The target is a death-on-curing family toxin from a type II toxin-antitoxin system of Bacteroidota. The site combines a largely hydrophobic helical surface with neighbouring strands and polar loops, and the binder is an antibody Fv.

Target sequence: MITLDEVLQLHEKSIRDYEGSLGVRDMNLPESAVVRPLQSFGGTEFYPTPFDKAAAIIESIVRNHPFIDGNKRTGFLAGFALLYRVGLLIAADQEMAYNFVIDIASSNISFEDIGLWPQQNTQPISL

Starting Fv sequence: VH: QVQLVQSGAEVKKPGASVKVSCKAFGYTFTDYFIHWVRQAPGQGLEWVGWIFPIFGFTNYAQKFQGRVTMTRDTSISTAYMELSRLRSDDTAVYYCARDKDEFTNIGVFDYWGQGTMVTVSS VL: DIQMTQSPSSVSASVGDRVTIACRASQSISNDLNWYQQRPGKAPQLLIYAASTLQSGVPSRFSGSGSGTDFTLTINSLQPEDFATYYCQQSKKYPYTFGGGTKLEIK

All structures and effects are computed predictions, with nothing measured in a laboratory. Binder residues carry H: (heavy) or L: (light) and are numbered sequentially along each chain; unprefixed residues belong to the target. Each variant is compared with the parent sequence, the best design up to that point.

The first variant, L:p.Tyr94Lys, replaces a CDR-L3 ring that rests against Leu89 and Gln123. Predicted binding is weaker, and the tyrosine stays. The variant cannot be placed reliably on the target, but a charged, flexible lysine is probably a poor partner for Leu89.

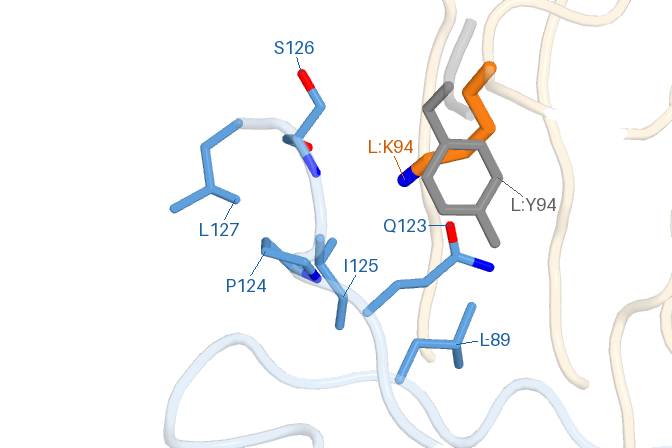
L:p.Tyr94Lys, with the old side chain gray, the new one orange, and target residues including Leu89, Gln123 and Ile125 blue. Only one of the repeated predictions is pictured each time, with dashes for its possible hydrogen bonds; the text counts only contacts that most of the models share.

L:p.Lys93Ser alters the adjacent residue, which only grazes Gln123. The mutation is expected to enhance affinity and enters the parent sequence. Serine makes no lasting target contact, while the H:Ile54 backbone gains a hydrogen bond to Lys13. The local contacts do not explain the gain.

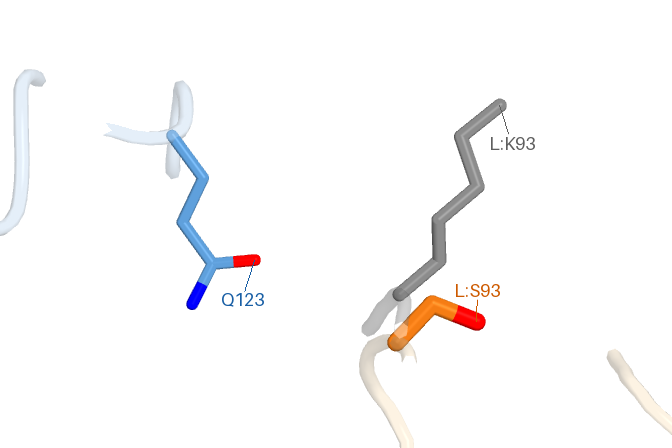
L:p.Lys93Ser, shown with Gln123.

H:p.Thr30Asp and L:p.Lys92Glu together change residues that, in the parent sequence, lightly brush Arg73 and Gln123, respectively. This variant is predicted to bind more tightly, and both mutations are carried forward. H:Asp30 lies near the like-charged Asp17, L:Glu92 has no stable partner, and H:Thr104 gains contact with Phe76. A more negative binder may suit the site's basic residues, but neither mutation can be credited alone.

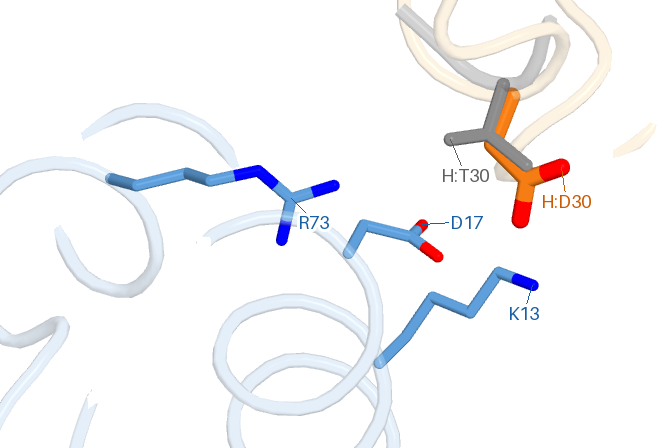
H:p.Thr30Asp, shown with Lys13, Asp17 and Arg73.

L:p.Tyr94Phe removes the hydroxyl from the ring lying against Leu89 and Gln123. It is predicted to be advantageous and is retained. Phenylalanine keeps both contacts and adds Ile125; elsewhere, H:Trp50 reaches Tyr84 and H:Thr104 loses contact with Phe76 and Gln94. Taken with the lysine result, this suggests that the patch prefers a nonpolar ring.

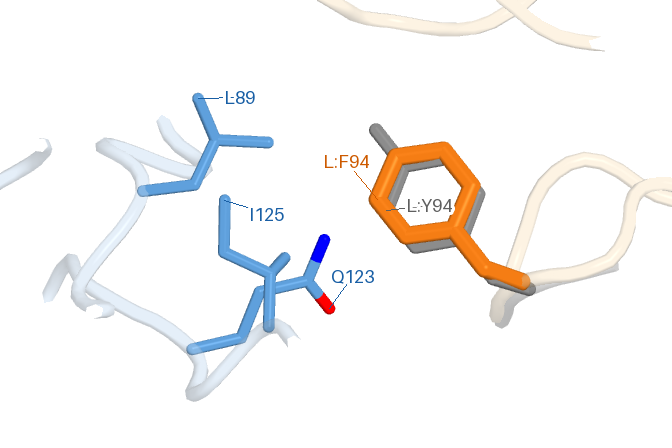
L:p.Tyr94Phe, shown with Leu89, Gln123 and Ile125.

In CDR-H2, H:p.Phe57Ile replaces a ring seated against Phe80, Ala81 and Tyr84. Predicted binding is much weaker, so phenylalanine remains. Isoleucine still meets Phe80 and Tyr84 but misses Ala81, and nearby packing shifts, with H:Trp50 losing Tyr84 and H:Phe52 losing Leu77. The shorter, branched side chain probably fills this helical surface less well.

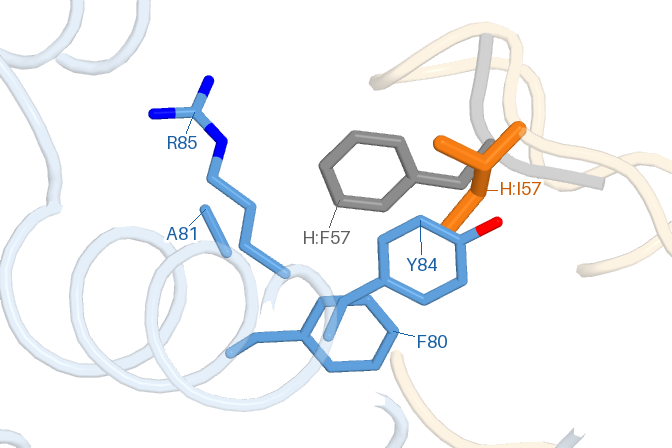
H:p.Phe57Ile, shown with Phe80, Ala81, Tyr84 and Arg85.

The next variant combines H:p.Asp30Asn with L:p.Glu92Tyr. In the parent sequence, H:Asp30 now forms a salt bridge with Lys13 while lying near Asp17, and L:Glu92 skims Gln123. The pair is expected to reduce affinity and is dropped. Asparagine hydrogen-bonds to Asp17, tyrosine only skims Gln123, and both the Lys13 salt bridge and that between H:Asp31 and Arg73 disappear. Lost charge pairing is a plausible cause, although the mutations are not separated here.

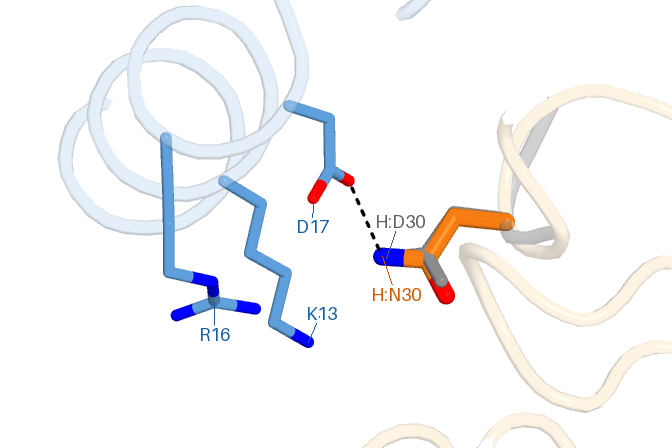
H:p.Asp30Asn, shown with Lys13, Arg16 and Asp17.

H:p.Phe52Ile is paired with H:p.Thr104Tyr. The CDR-H2 phenylalanine contacts Leu77 and Phe80, while the CDR-H3 threonine touches Ala92 and hydrogen-bonds to its backbone. The combination is predicted to be harmful, and neither mutation is kept. Isoleucine trades Leu77 for Tyr84, and tyrosine spreads over Phe76, Ala92, Asp93, Gln94 and Ala97 without the hydrogen bond. Poorer packing at Leu77 or excess bulk in CDR-H3 could each be responsible.

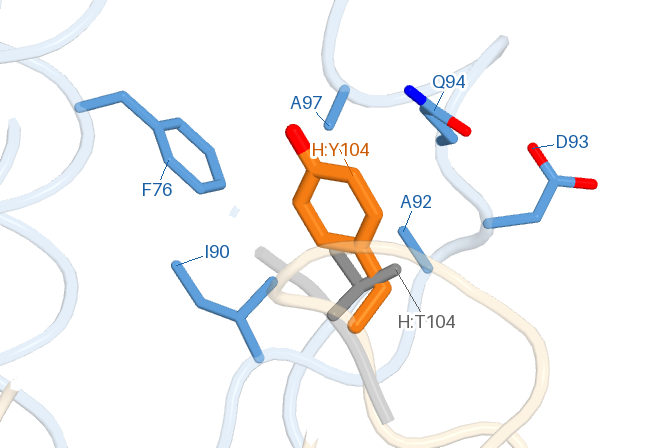
H:p.Thr104Tyr, shown with Phe76, Ala92, Asp93, Gln94 and Ala97.

H:p.Asp101Ser changes a CDR-H3 acid that sits near Asp93, leans on Gln94 and hydrogen-bonds to the Gln94 backbone. Predicted binding is essentially unchanged, and the parent sequence stands. Serine preserves the hydrogen bond but gives up the packing. Relief of charge repulsion may offset that loss, or both may matter little.

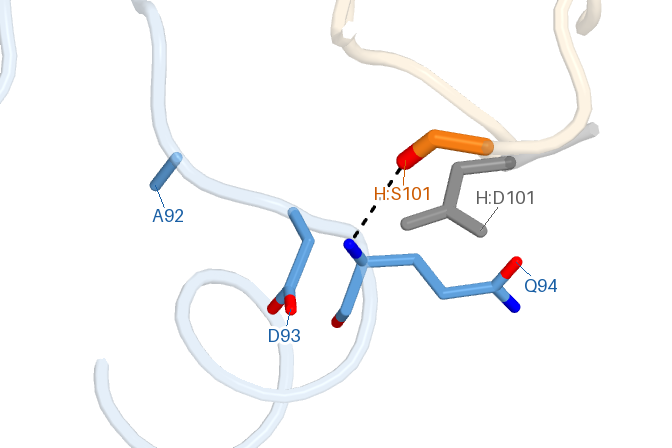
H:p.Asp101Ser, shown with Ala92, Asp93 and Gln94.

L:p.Glu92Asn neutralizes a residue in marginal contact with Gln123. It is predicted to be harmless but offers no gain and is not adopted. Asparagine stays equally peripheral, and H:Asn59 gains a hydrogen bond to the Ser126 backbone. A negative charge at this light-chain position therefore seems dispensable.

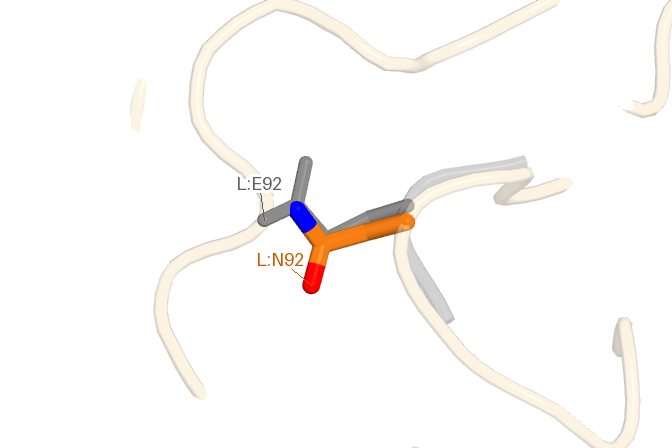
L:p.Glu92Asn, with no target residue near enough to be drawn.

In CDR-H3, H:p.Ile106Pro replaces a side chain that lies against Asp93. The mutation is predicted to be severely damaging and is discarded. Proline holds no consistent contact with the target, and H:Asp101 is no longer close to Asp93. Because proline restricts the backbone and lacks an amide hydrogen, it may distort the loop as well as remove packing.

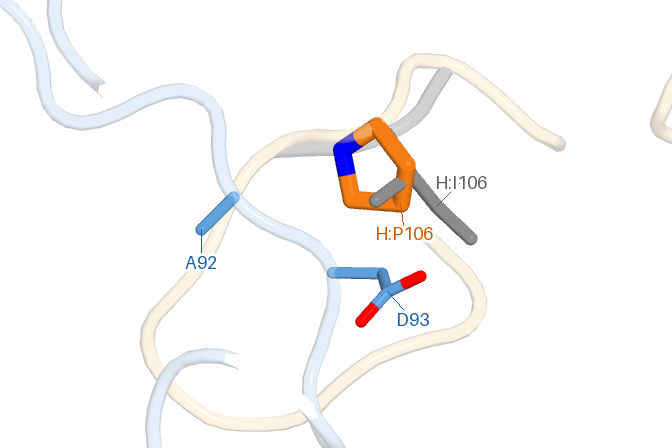
H:p.Ile106Pro, shown with Ala92 and Asp93.

H:p.Thr58Tyr enlarges a CDR-H2 residue whose backbone hydrogen-bonds to Tyr84. The change is predicted to be tolerated without benefit, so threonine stays. The bond persists, H:Asn105 gains contact with Leu89, and H:Asp31 loses its salt bridge. An interaction made through the main chain probably depends little on the side chain.

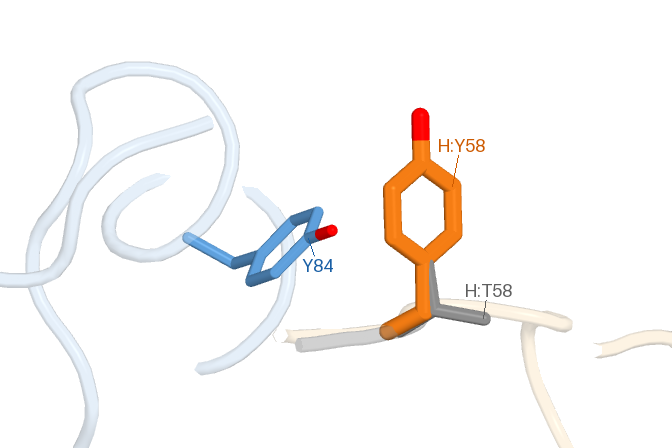
H:p.Thr58Tyr, shown with Tyr84.

In CDR-H1, H:p.Asp31His replaces an acid that pairs with Arg73, touches and hydrogen-bonds to Tyr18, and lies near Asp17. Predicted binding is stronger, and histidine joins the parent sequence. It hydrogen-bonds to the Lys13 backbone and nestles against Ser14 and Tyr18, while H:Thr28 gains a hydrogen bond to Asp17. Ring packing and reduced repulsion appear to outweigh the lost salt bridge.

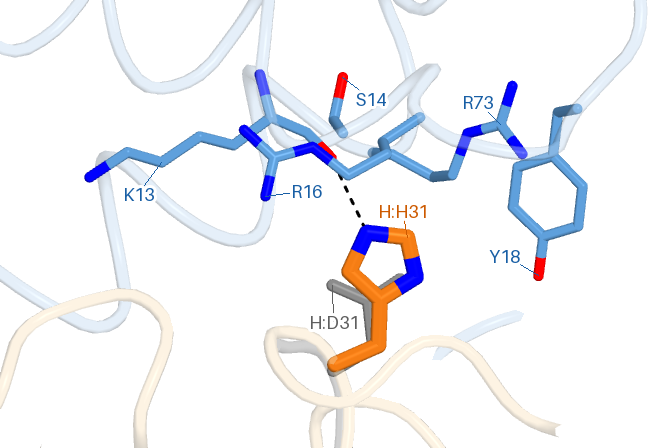
H:p.Asp31His, shown with Lys13, Ser14, Arg16, Tyr18 and Arg73.

H:p.Trp50Asp exchanges the CDR-H2 indole that spans Tyr84 and Leu89. This variant is predicted to bind far more weakly and is set aside. Aspartate finds no steady partner, and H:His31, H:Glu102 and H:Thr104 also lose some packing. A small, charged group presumably cannot cover this hydrophobic surface and is costly to bury.

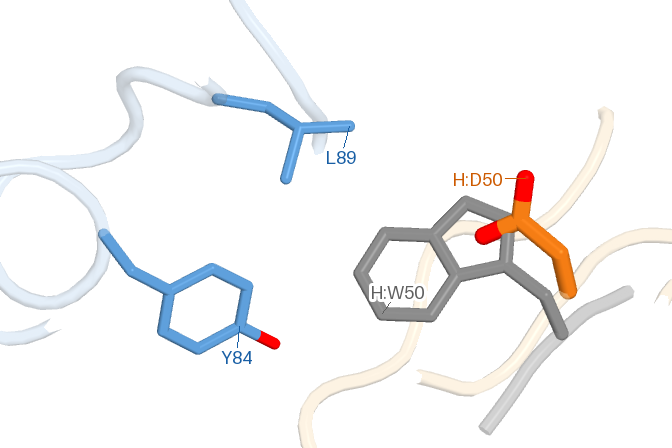
H:p.Trp50Asp, shown with Tyr84 and Leu89.

H:p.Phe52Trp and H:p.Phe57Ile jointly alter rings that share Phe80, the former also touching Leu77 and the latter Ala81 and Tyr84. The pair is expected to reduce affinity sharply and is rejected. No dependable binding arrangement emerges, so new contacts cannot be assigned. H:p.Phe57Ile alone carries a large predicted penalty, which leaves the effect of tryptophan unresolved.

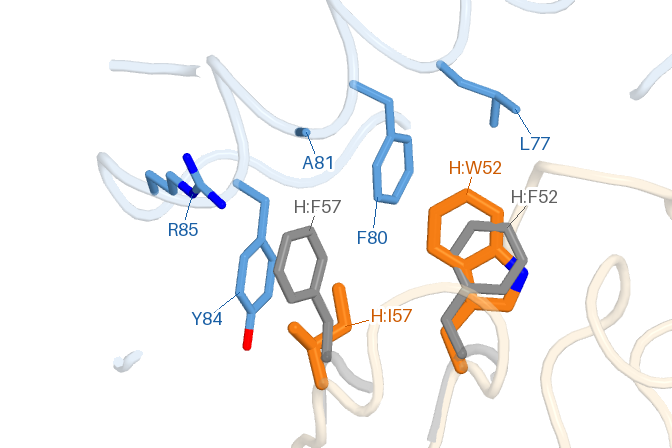
H:p.Phe52Trp and H:p.Phe57Ile, shown with Leu77, Phe80, Ala81, Tyr84 and Arg85.

H:p.Thr104Ala trims a residue that now contacts Phe76 and Asp93 and hydrogen-bonds to the backbones of Ala92 and Gln94. Predicted binding stays about the same, and threonine is kept. Alanine retains only the Asp93 contact, which suggests that the other interactions bring little net benefit.

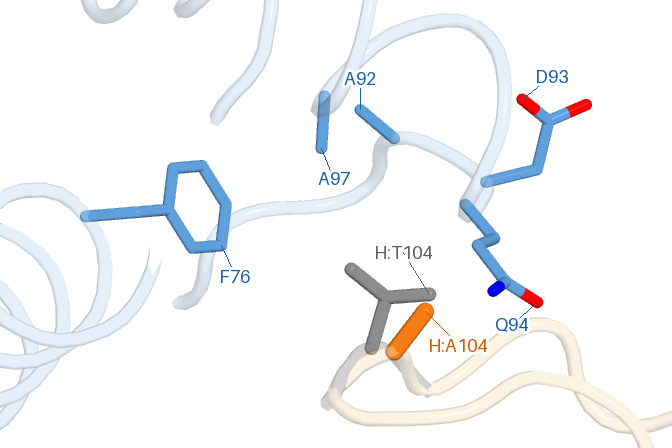
H:p.Thr104Ala, shown with Phe76, Ala92, Asp93, Gln94 and Ala97.

H:p.Trp50Ser comes with H:p.Asp101Phe, replacing the indole on Tyr84 and Leu89 and the acid that engages Gln94 near Asp93. The combination is predicted to be very harmful and is not retained. Serine scarcely reaches Tyr84, phenylalanine meets Phe80 in place of Gln94, and H:Phe57 loses Phe80. Removal of the indole is a likely contributor given H:p.Trp50Asp, though the lost Gln94 hydrogen bond may also count.

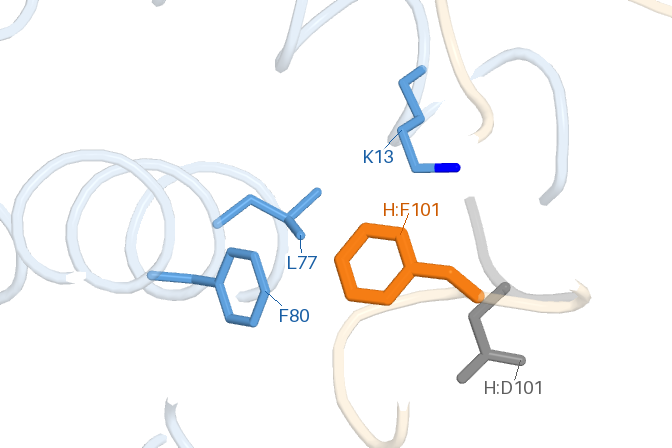
H:p.Asp101Phe, with the old binder overlaid on the new pose, shown with Lys13, Leu77 and Phe80.

The best design overall carries H:p.Thr30Asp, H:p.Asp31His, L:p.Lys92Glu, L:p.Lys93Ser and L:p.Tyr94Phe. It is predicted to bind much more tightly than the starting Fv, and its interface is modelled with confidence.

Final Fv sequence: VH: QVQLVQSGAEVKKPGASVKVSCKAFGYTFDHYFIHWVRQAPGQGLEWVGWIFPIFGFTNYAQKFQGRVTMTRDTSISTAYMELSRLRSDDTAVYYCARDKDEFTNIGVFDYWGQGTMVTVSS VL: DIQMTQSPSSVSASVGDRVTIACRASQSISNDLNWYQQRPGKAPQLLIYAASTLQSGVPSRFSGSGSGTDFTLTINSLQPEDFATYYCQQSESFPYTFGGGTKLEIK

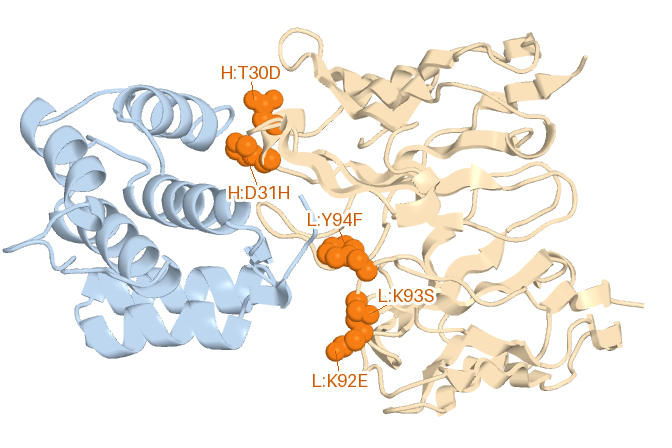
The whole final complex, with the target pale blue, the binder pale orange, and side chains that differ from the start as orange spheres.

The predictions favor an aromatic core over the target's hydrophobic surface: H:Trp50 on Tyr84 and Leu89, H:Phe57 on Phe80, Ala81 and Tyr84, and L:Phe94 on Leu89 and Ile125. H:Phe33, H:Phe52, H:Ile54, H:Phe55 and H:Phe103 extend this packing, although none is tested alone. At the polar rim, the favored design has histidine at H:31 against Ser14 and Tyr18, and aspartate at H:30, which pairs with Arg16 in the final model but is supported only by double mutations. CDR-H3 appears best served by H:Ile106 against Asp93, a small polar residue at H:101 that bonds to the Gln94 backbone, and a small residue at H:104.

At the periphery, the predictions prefer serine to lysine at L:93 and accept asparagine at L:92 or tyrosine at H:58. They argue against small polar residues at H:50, isoleucine in place of the ring at H:57, lysine at L:94 and proline at H:106.